The target is ribosomal-protein-alanine acetyltransferase from Rhodobacterales.

Target sequence: MTPIQMAKIHAAAFTKQRPWSEMEFATLIQSKLVFIIANSHCFALGRTVADEVELLTLATDPEQRRHGHAQDCLDRFHQEARARQASTSILEVALDNQAACRLYQNNHYNIVAERPNYYRRPNGQCITALIMSRAL

Starting minibinder sequence: QIDFEKLFRNPDEYFAPRLRRLRDKLKKKGREGIARYYDLRERFFEAKYDGDNAALEEVAIEIERVLQ

Co-folded model of the target and the binder:
């Protein structure tokens, strides 16, 4: 999966926030700490440091939701993170992203902290970010 | 006190063990400590992404202050 493909899927999946650009994805994947898990319709980016992996983003083509693509990518992301010796996985998710929050809770993630007013929507509304974590 | 040559030449190598120690220390302080840890962690990655050595130095100083 290329940076331009990632940017297209990300922009389609995250309509309530600034989409990440092709250049941002290109810069991220140059890091040896970053890895990609992808299928035809979904991708996940992970970054490892200090025995933690961070799920930087998990994006599914919105026309292909509910076909298990996000779950497949997330399962493979955890497998790769374990192979990289991570003992903990962390992520941030907008409080109002109910589908993602449910997905992560069903995958053993728990809320461990909150960052109030972290996301700013185009209409000026501020949304709390949830920091979620799981053991691997 | 801060090894600025290592910090600027190999920021990942400088920060990885310190981020582990920072996490362990701050997570003991509950949710506010956890949020502080991830804020500092995010500031490190942001500074590295931007190539901003001044920001890298600021984060390094802040982390060392918390660890001492």
């Amino acid at each position: 999966m290329t940076p331009i493909q990632m940017a297209k899927i990300h922009a389609a999946a995250f309509t309530k926030q600034r989409p990440w650009s092709e250049m941002e994805f290109a810069t991220l994947i140059q890091s040896k700490l970053v890895f990609i898990i992808a299928n035809s319709h979904c991708f996940a980016l992970g970054r490892t440091v200090a025995d933690e992996v961070e799920l930087l983003t998990l994006a599914t083509d919105p026309e292909q939701r509910r076909h298990g693509h996000a779950q497949d990518c997330l399962d493979r992301f955890h497998q790769e993170a374990r192979a990289r010796q991570a003992s903990t996985s962390i992520l941030e998710v907008a409080l109002d992203n109910q589908a993602a929050c449910r997905l992560y809770q069903n995958n053993h993630y728990n809320i461990v902290a909150e960052r109030p007013n972290y996301y700013r929507r185009p209409n000026g509304q501020c949304i709390t970010a949830l920091i979620m974590s799981r053991a691997l | 006190q801060i090894d600025f040559e290592k910090l600027f030449r190999n920021p990942d190598e400088y920060f990885a063990p310190r981020l582990r120690r920072l996490r362990d220390k701050l997570k003991k302080k509950g949710r506010e400590g956890i949020a502080r840890y991830y804020d500092l962690r995010e500031r490190f990655f942001e500074a590295k992404y931007d190539g901003d050595n001044a920001a890298l130095e600021e984060v390094a100083i802040e982390i060392e202050r918390v660890l001492q």

Every structure and every change in binding described here is a computed prediction, and none has been measured.

## E42V

Is E42V a favourable change for binding the target? No, it is predicted to be strongly unfavourable. Glu42, on the binder's third helix, forms a salt bridge with the target's Arg115 and a hydrogen bond to its Tyr118, despite lying near the like charge of its Glu92. Valine can supply neither bond, which may be why the variant cannot be placed reliably on the target. The starting design remains the baseline.

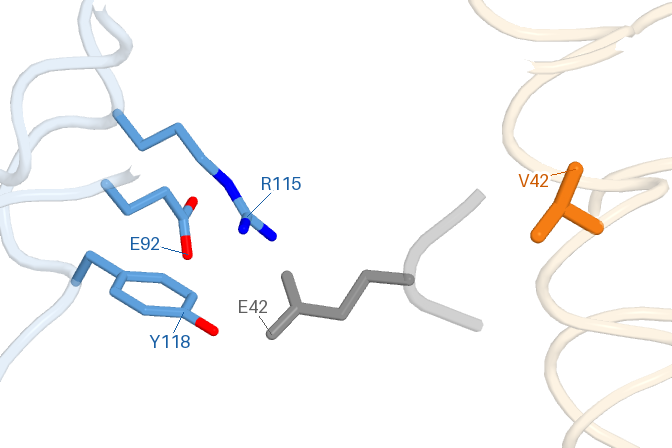
E42V laid onto the earlier design's pose, with the old side chain in gray, the new one in orange and the target's Glu92, Arg115 and Tyr118 in blue. Throughout, dashed lines are the polar contacts of just the one model drawn; the text follows the consensus of the predictions, so the two can differ.

## A16I

Is A16I expected to enhance affinity or reduce it? It is expected to enhance it. Ala16, on the binder's second helix, only grazes the target's Val49 and Ala50, whereas isoleucine rests against Val49. The larger hydrophobic side chain probably fills space that alanine leaves open, and the design improves even though binder Arg20 loses its salt bridge to target Asp51. A16I joins the baseline.

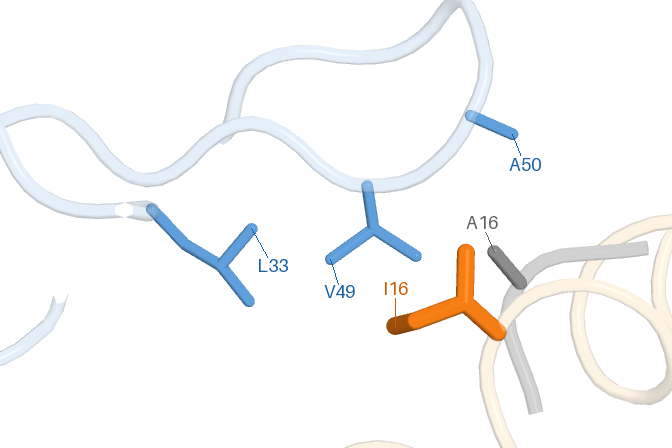
A16I beside the target's Leu33, Val49 and Ala50.

## E42S

Is the E42S variant predicted to bind more strongly? No, it appears to bind far more weakly, and no dependable bound arrangement emerges. In the current baseline, binder Glu42 has no persistent contact with the target, so the contacts do not explain the loss. Its charge may still matter, or serine may support the third helix less well. Glutamate stays.

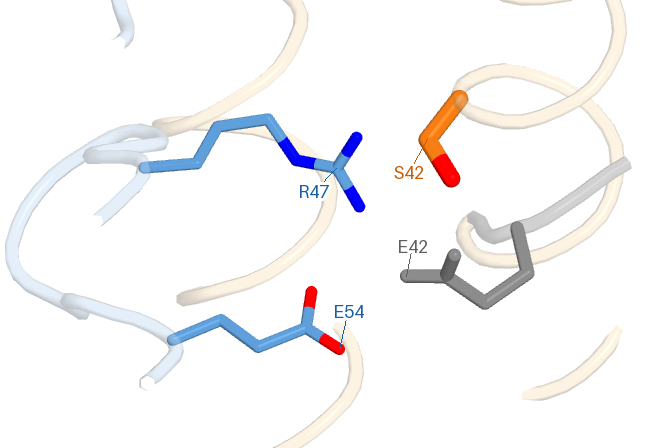
E42S laid onto the earlier design's pose, near the target's Arg47 and Glu54.

## K27R and Y37R

After K27R and Y37R, does the binder attach better than before? No, it is predicted to attach much less well. Target Glu52 receives a salt bridge from the binder's Lys27, on the second helix, and a hydrogen bond from its Tyr37, on the third. Arginines might seem natural partners for a glutamate, yet the variant's position on the target becomes uncertain. We cannot tell which substitution is responsible, and neither is kept.

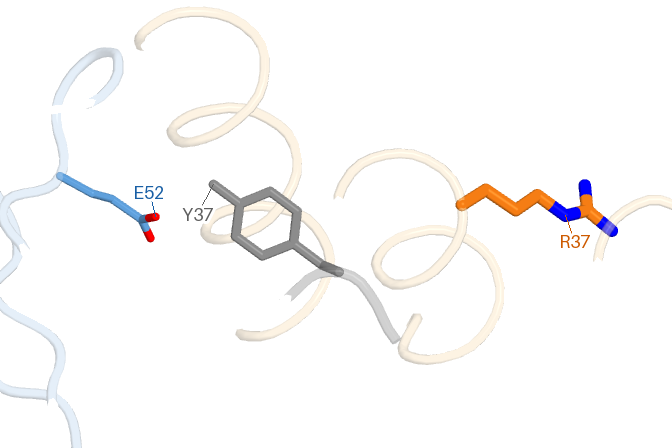
Y37R laid onto the earlier design's pose, with the target's Glu52.

## R31F

Should we prioritize R31F when choosing binders to make? No, predicted binding falls. Arg31, on the binder's third helix, lies against the target's Val112 and Ala113 and donates a hydrogen bond to the backbone of its Ile111. Phenylalanine preserves the packing but cannot make that bond, a likely source of the loss. Meanwhile, target Glu52 switches its salt bridge from binder Lys27 to binder Arg23. The baseline keeps Arg31.

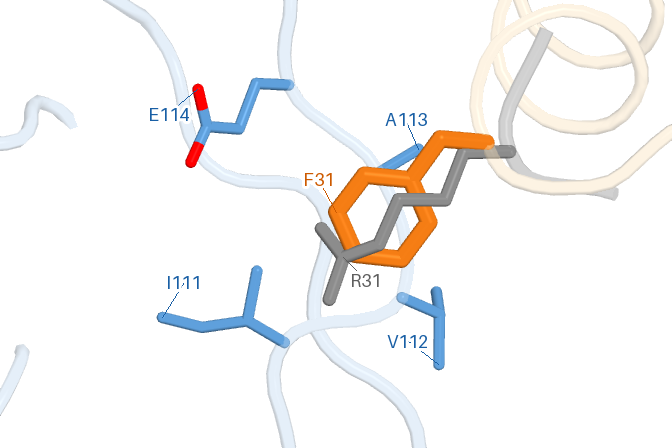
R31F alongside the target's Ile111, Val112, Ala113 and Glu114.

## R41K

Would you call R41K a favourable change for binding? Yes, the prediction is favourable. Arg41, on the binder's third helix, forms salt bridges with the target's Glu52 and Glu54 and touches its Val49, but also sits close to its positively charged Arg47. Lysine keeps the bridges while shedding the Val49 contact and the close approach to Arg47, so reduced repulsion is a plausible explanation. Nearby, binder Tyr37 settles against target Glu52, and binder Lys27 loses its bridge to that residue. R41K is carried forward.

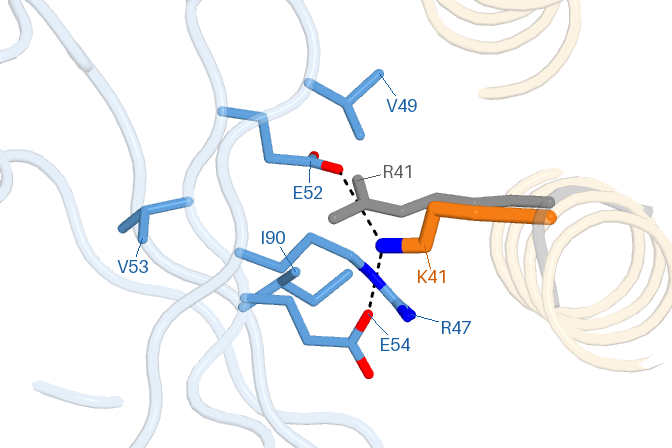
R41K among the target's Arg47, Val49, Glu52 and Glu54.

## K41W and F45D

Are K41W and F45D together expected to raise affinity or lower it? They are expected to lower it sharply, leaving no trustworthy model of the complex. Tryptophan removes the charge that binder Lys41 offers to the target's Glu52 and Glu54. One helical turn along, aspartate replaces the binder's Phe45, whose ring covers the target's Leu33, Arg47 and Val49. An acid could pair with arginine but would suit the hydrophobic neighbours poorly. Either substitution could do the damage, and both are dropped.

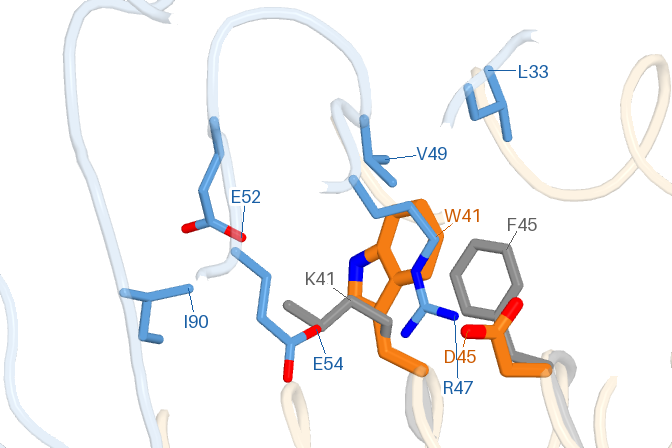
K41W and F45D laid onto the earlier design's pose, with the target's Leu33, Arg47, Val49, Glu52 and Glu54.

## R20I and E42M

Is the variant with R20I and E42M predicted to bind more tightly? No, it appears to bind more weakly. On the binder's second helix, Ile20 contacts target Ala50 just as Arg20 does. Binder Met42 escapes glutamate's repulsion from the target's Glu54 and Glu92, but gives up the salt bridge to target Arg115 and merely leans on target Tyr118, without a hydrogen bond.

Other contacts shift too: binder Arg31, for example, loses its bond to the backbone of target Ile111 and gains a bridge to target Glu114. The lost polar bonds may explain the decline, but the substitutions cannot be judged separately. The baseline stands.

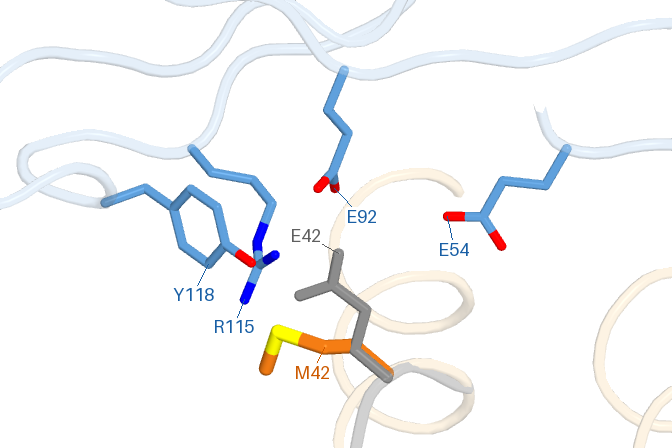
E42M with the target's Glu54, Glu92, Arg115 and Tyr118.

## F45V

With F45V, does the binder hold the target better? No, its modelled hold is far poorer, and where it sits is no longer clear. Valine is hydrophobic, but probably too short to span the target's Leu33, Arg47 and Val49 as binder Phe45 does. Its branching close to the backbone also tends to suit helices less well. Phe45 is retained.

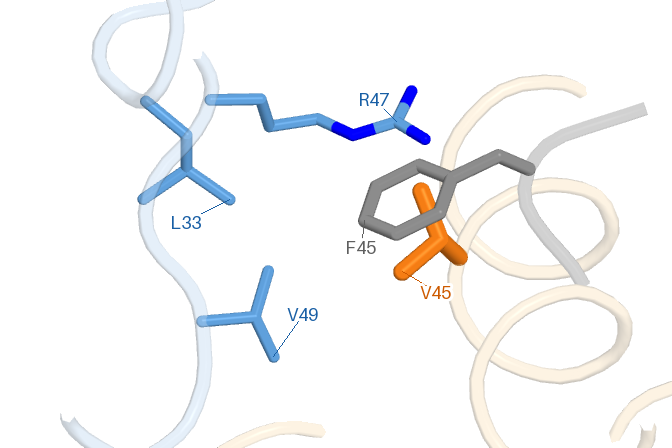
F45V facing the target's Leu33, Arg47 and Val49.

## K41F

Does K41F deserve priority among binders to make? No, computed binding drops steeply. Phenylalanine reaches target Val49, but the salt bridges from binder Lys41 to the target's Glu52 and Glu54 disappear. Binder Tyr38 also moves its hydrogen bond from target Glu54 to Glu52. A hydrophobic contact seems a poor exchange for a positive charge beside these acids, and Lys41 stays.

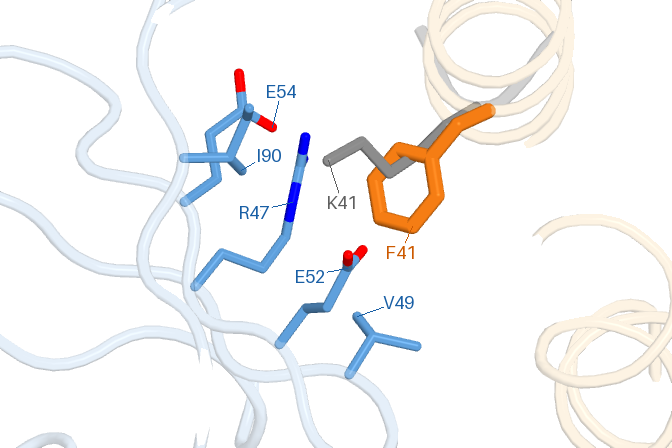
K41F near the target's Val49, Glu52 and Glu54.

## I34Q and F45Y

Is the pairing of I34Q and F45Y favourable for binding? No, it is predicted to be very unfavourable, with no convincing placement on the target. Ile34, on the binder's third helix, nestles against the target's Val112 and Ala113, a nonpolar surface that glutamine may suit poorly. Tyrosine keeps the ring of binder Phe45 but adds a hydroxyl that may be hard to accommodate by the target's Leu33, Arg47 and Val49. Their separate effects are unknown, and neither is adopted.

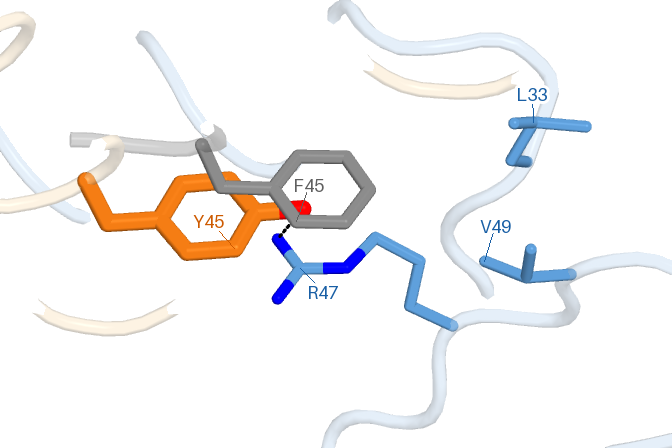
F45Y beside the target's Leu33, Arg47 and Val49.

## R31V

Should we expect R31V to strengthen affinity or weaken it? We should expect it to weaken it greatly. Valine at binder position 31 still touches target Ala113, but loses arginine's contact with target Val112 and its hydrogen bond to the backbone of target Ile111. Recall that phenylalanine keeps the Val112 contact and costs less, though on an earlier baseline. Together these variants suggest that both reach and hydrogen bonding matter here. Arg31 remains.

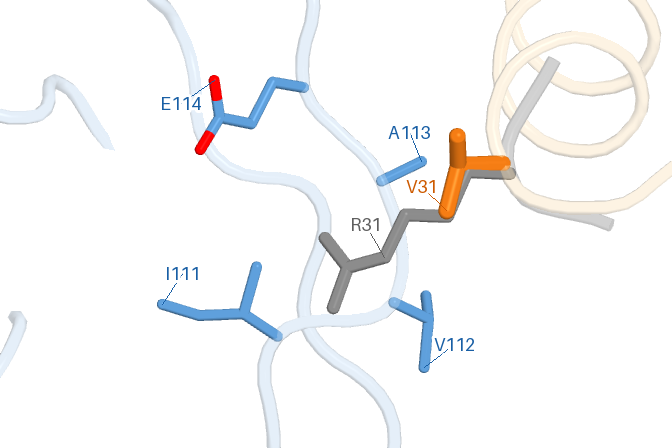
R31V with the target's Ile111, Val112, Ala113 and Glu114.

## R23F

Is stronger binding predicted for the R23F variant? No, it appears weaker. Arg23, on the binder's second helix, forms a salt bridge with target Asp51, while phenylalanine finds no lasting partner. Losing that charge pair is the likely cost, and a new bridge from binder Arg31 to target Glu114 apparently does not make up for it. The baseline is unchanged.

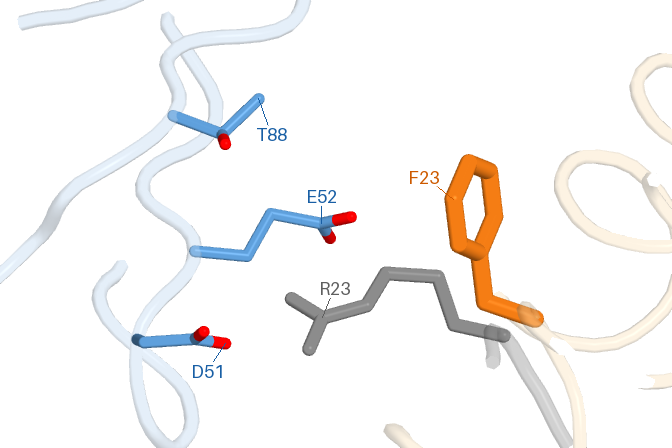
R23F near the target's Asp51, Glu52 and Thr88.

## R20K

Does the binder attach better after R20K? Yes, it is predicted to attach better. Binder Arg20 rests on target Ala50, whereas lysine only brushes the neighbouring Asp51 in the same target loop. A positive charge suits the vicinity of an aspartate, but arginine has one too, and no new salt bridge appears. The contacts therefore leave the gain unexplained. R20K enters the baseline.

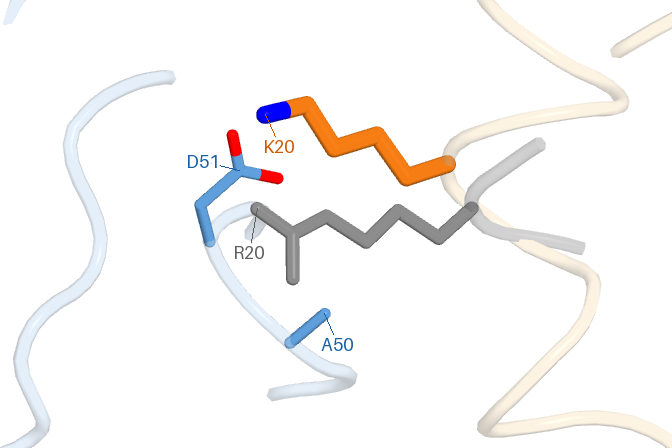
R20K beside the target's Ala50 and Asp51.

## I16Y and Y49H

Should a binder with I16Y and Y49H be high on our list to make? No, predicted binding falls a long way. Binder Tyr16 keeps isoleucine's contact with target Val49 and also reaches target Leu33. On the binder's third helix, Tyr49 lies against the target's Glu24 and Thr27, while histidine meets its Thr27 and Leu28. These modest shifts do not account for so large a loss or show which substitution causes it. Both are set aside.

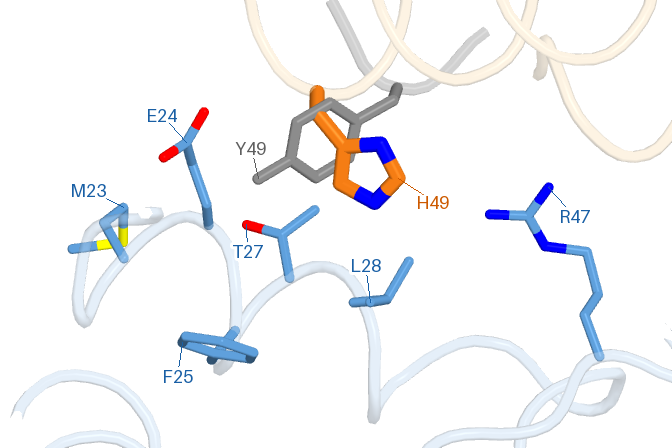
Y49H with the target's Glu24, Thr27 and Leu28.

## D12E and Y49A

Do D12E and Y49A make a favourable change for binding? Yes, together they are predicted to be favourable. Asp12, on the binder's second helix, scarcely reaches target Leu33. Glutamate, one carbon longer, lies against that leucine and forms a hydrogen bond to target Ser31. Binder Ala49 gives up tyrosine's packing against the target's Glu24 and Thr27, leaving a faint touch on Thr27, while binder Lys20 draws closer to target Asp51. Glutamate's extra reach is an appealing explanation, but neither substitution is tested alone. Both are kept.

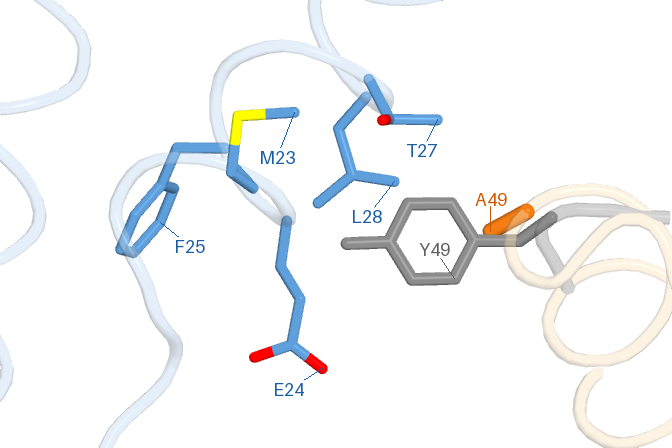
Y49A alongside the target's Glu24, Thr27 and Leu28.

## What does this target want from a binder?

The best design carries D12E, A16I, R20K, R41K and Y49A. It is predicted to bind far better than the starting design, and its interface is modelled with confidence.

Final sequence: QIDFEKLFRNPEEYFIPRLKRLRDKLKKKGREGIARYYDLKERFFEAKADGDNAALEEVAIEIERVLQ

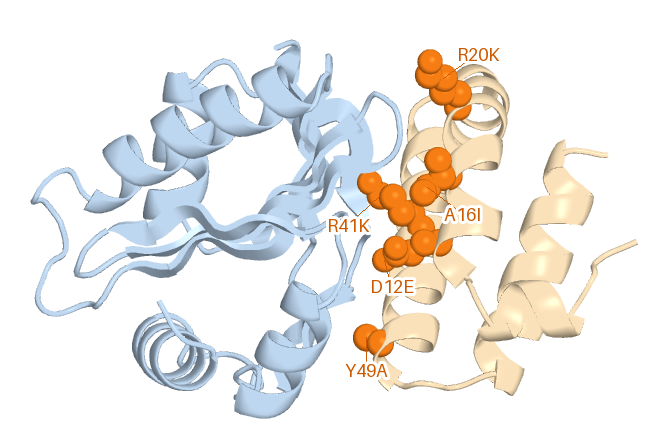
The whole final complex, with the target in pale blue, the binder in pale orange and the side chains that differ from the start as orange spheres.

The predictions favour positive charges facing the target's acidic Asp51, Glu52 and Glu54, supplied by arginine at binder position 23 and lysine at 41. Lysine is also preferred to arginine at binder position 20. Opposite target Arg115, the binder presents acids, Asp39 and Glu42, and the latter also bonds to target Tyr118. Binder position 31 appears to need a long hydrogen-bond donor such as arginine, able to reach the backbone of target Ile111.

They also favour hydrophobic cover for target Val49, provided by the binder's Ile16 and Phe45 along with its Phe15 and Leu19. The binder's Ile34 meets the target's Val112 and Ala113, and binder Tyr37 and Tyr38 bond to target Glu52 and Glu54 respectively, though no variant isolates their contributions. Glutamate at binder position 12 and alanine at 49 are favoured as a pair.

What the predictions discourage in the binder is trading the charges at 23, 31 or 41 for hydrophobic side chains, replacing Glu42 with a small neutral residue, or shrinking Phe45 to valine.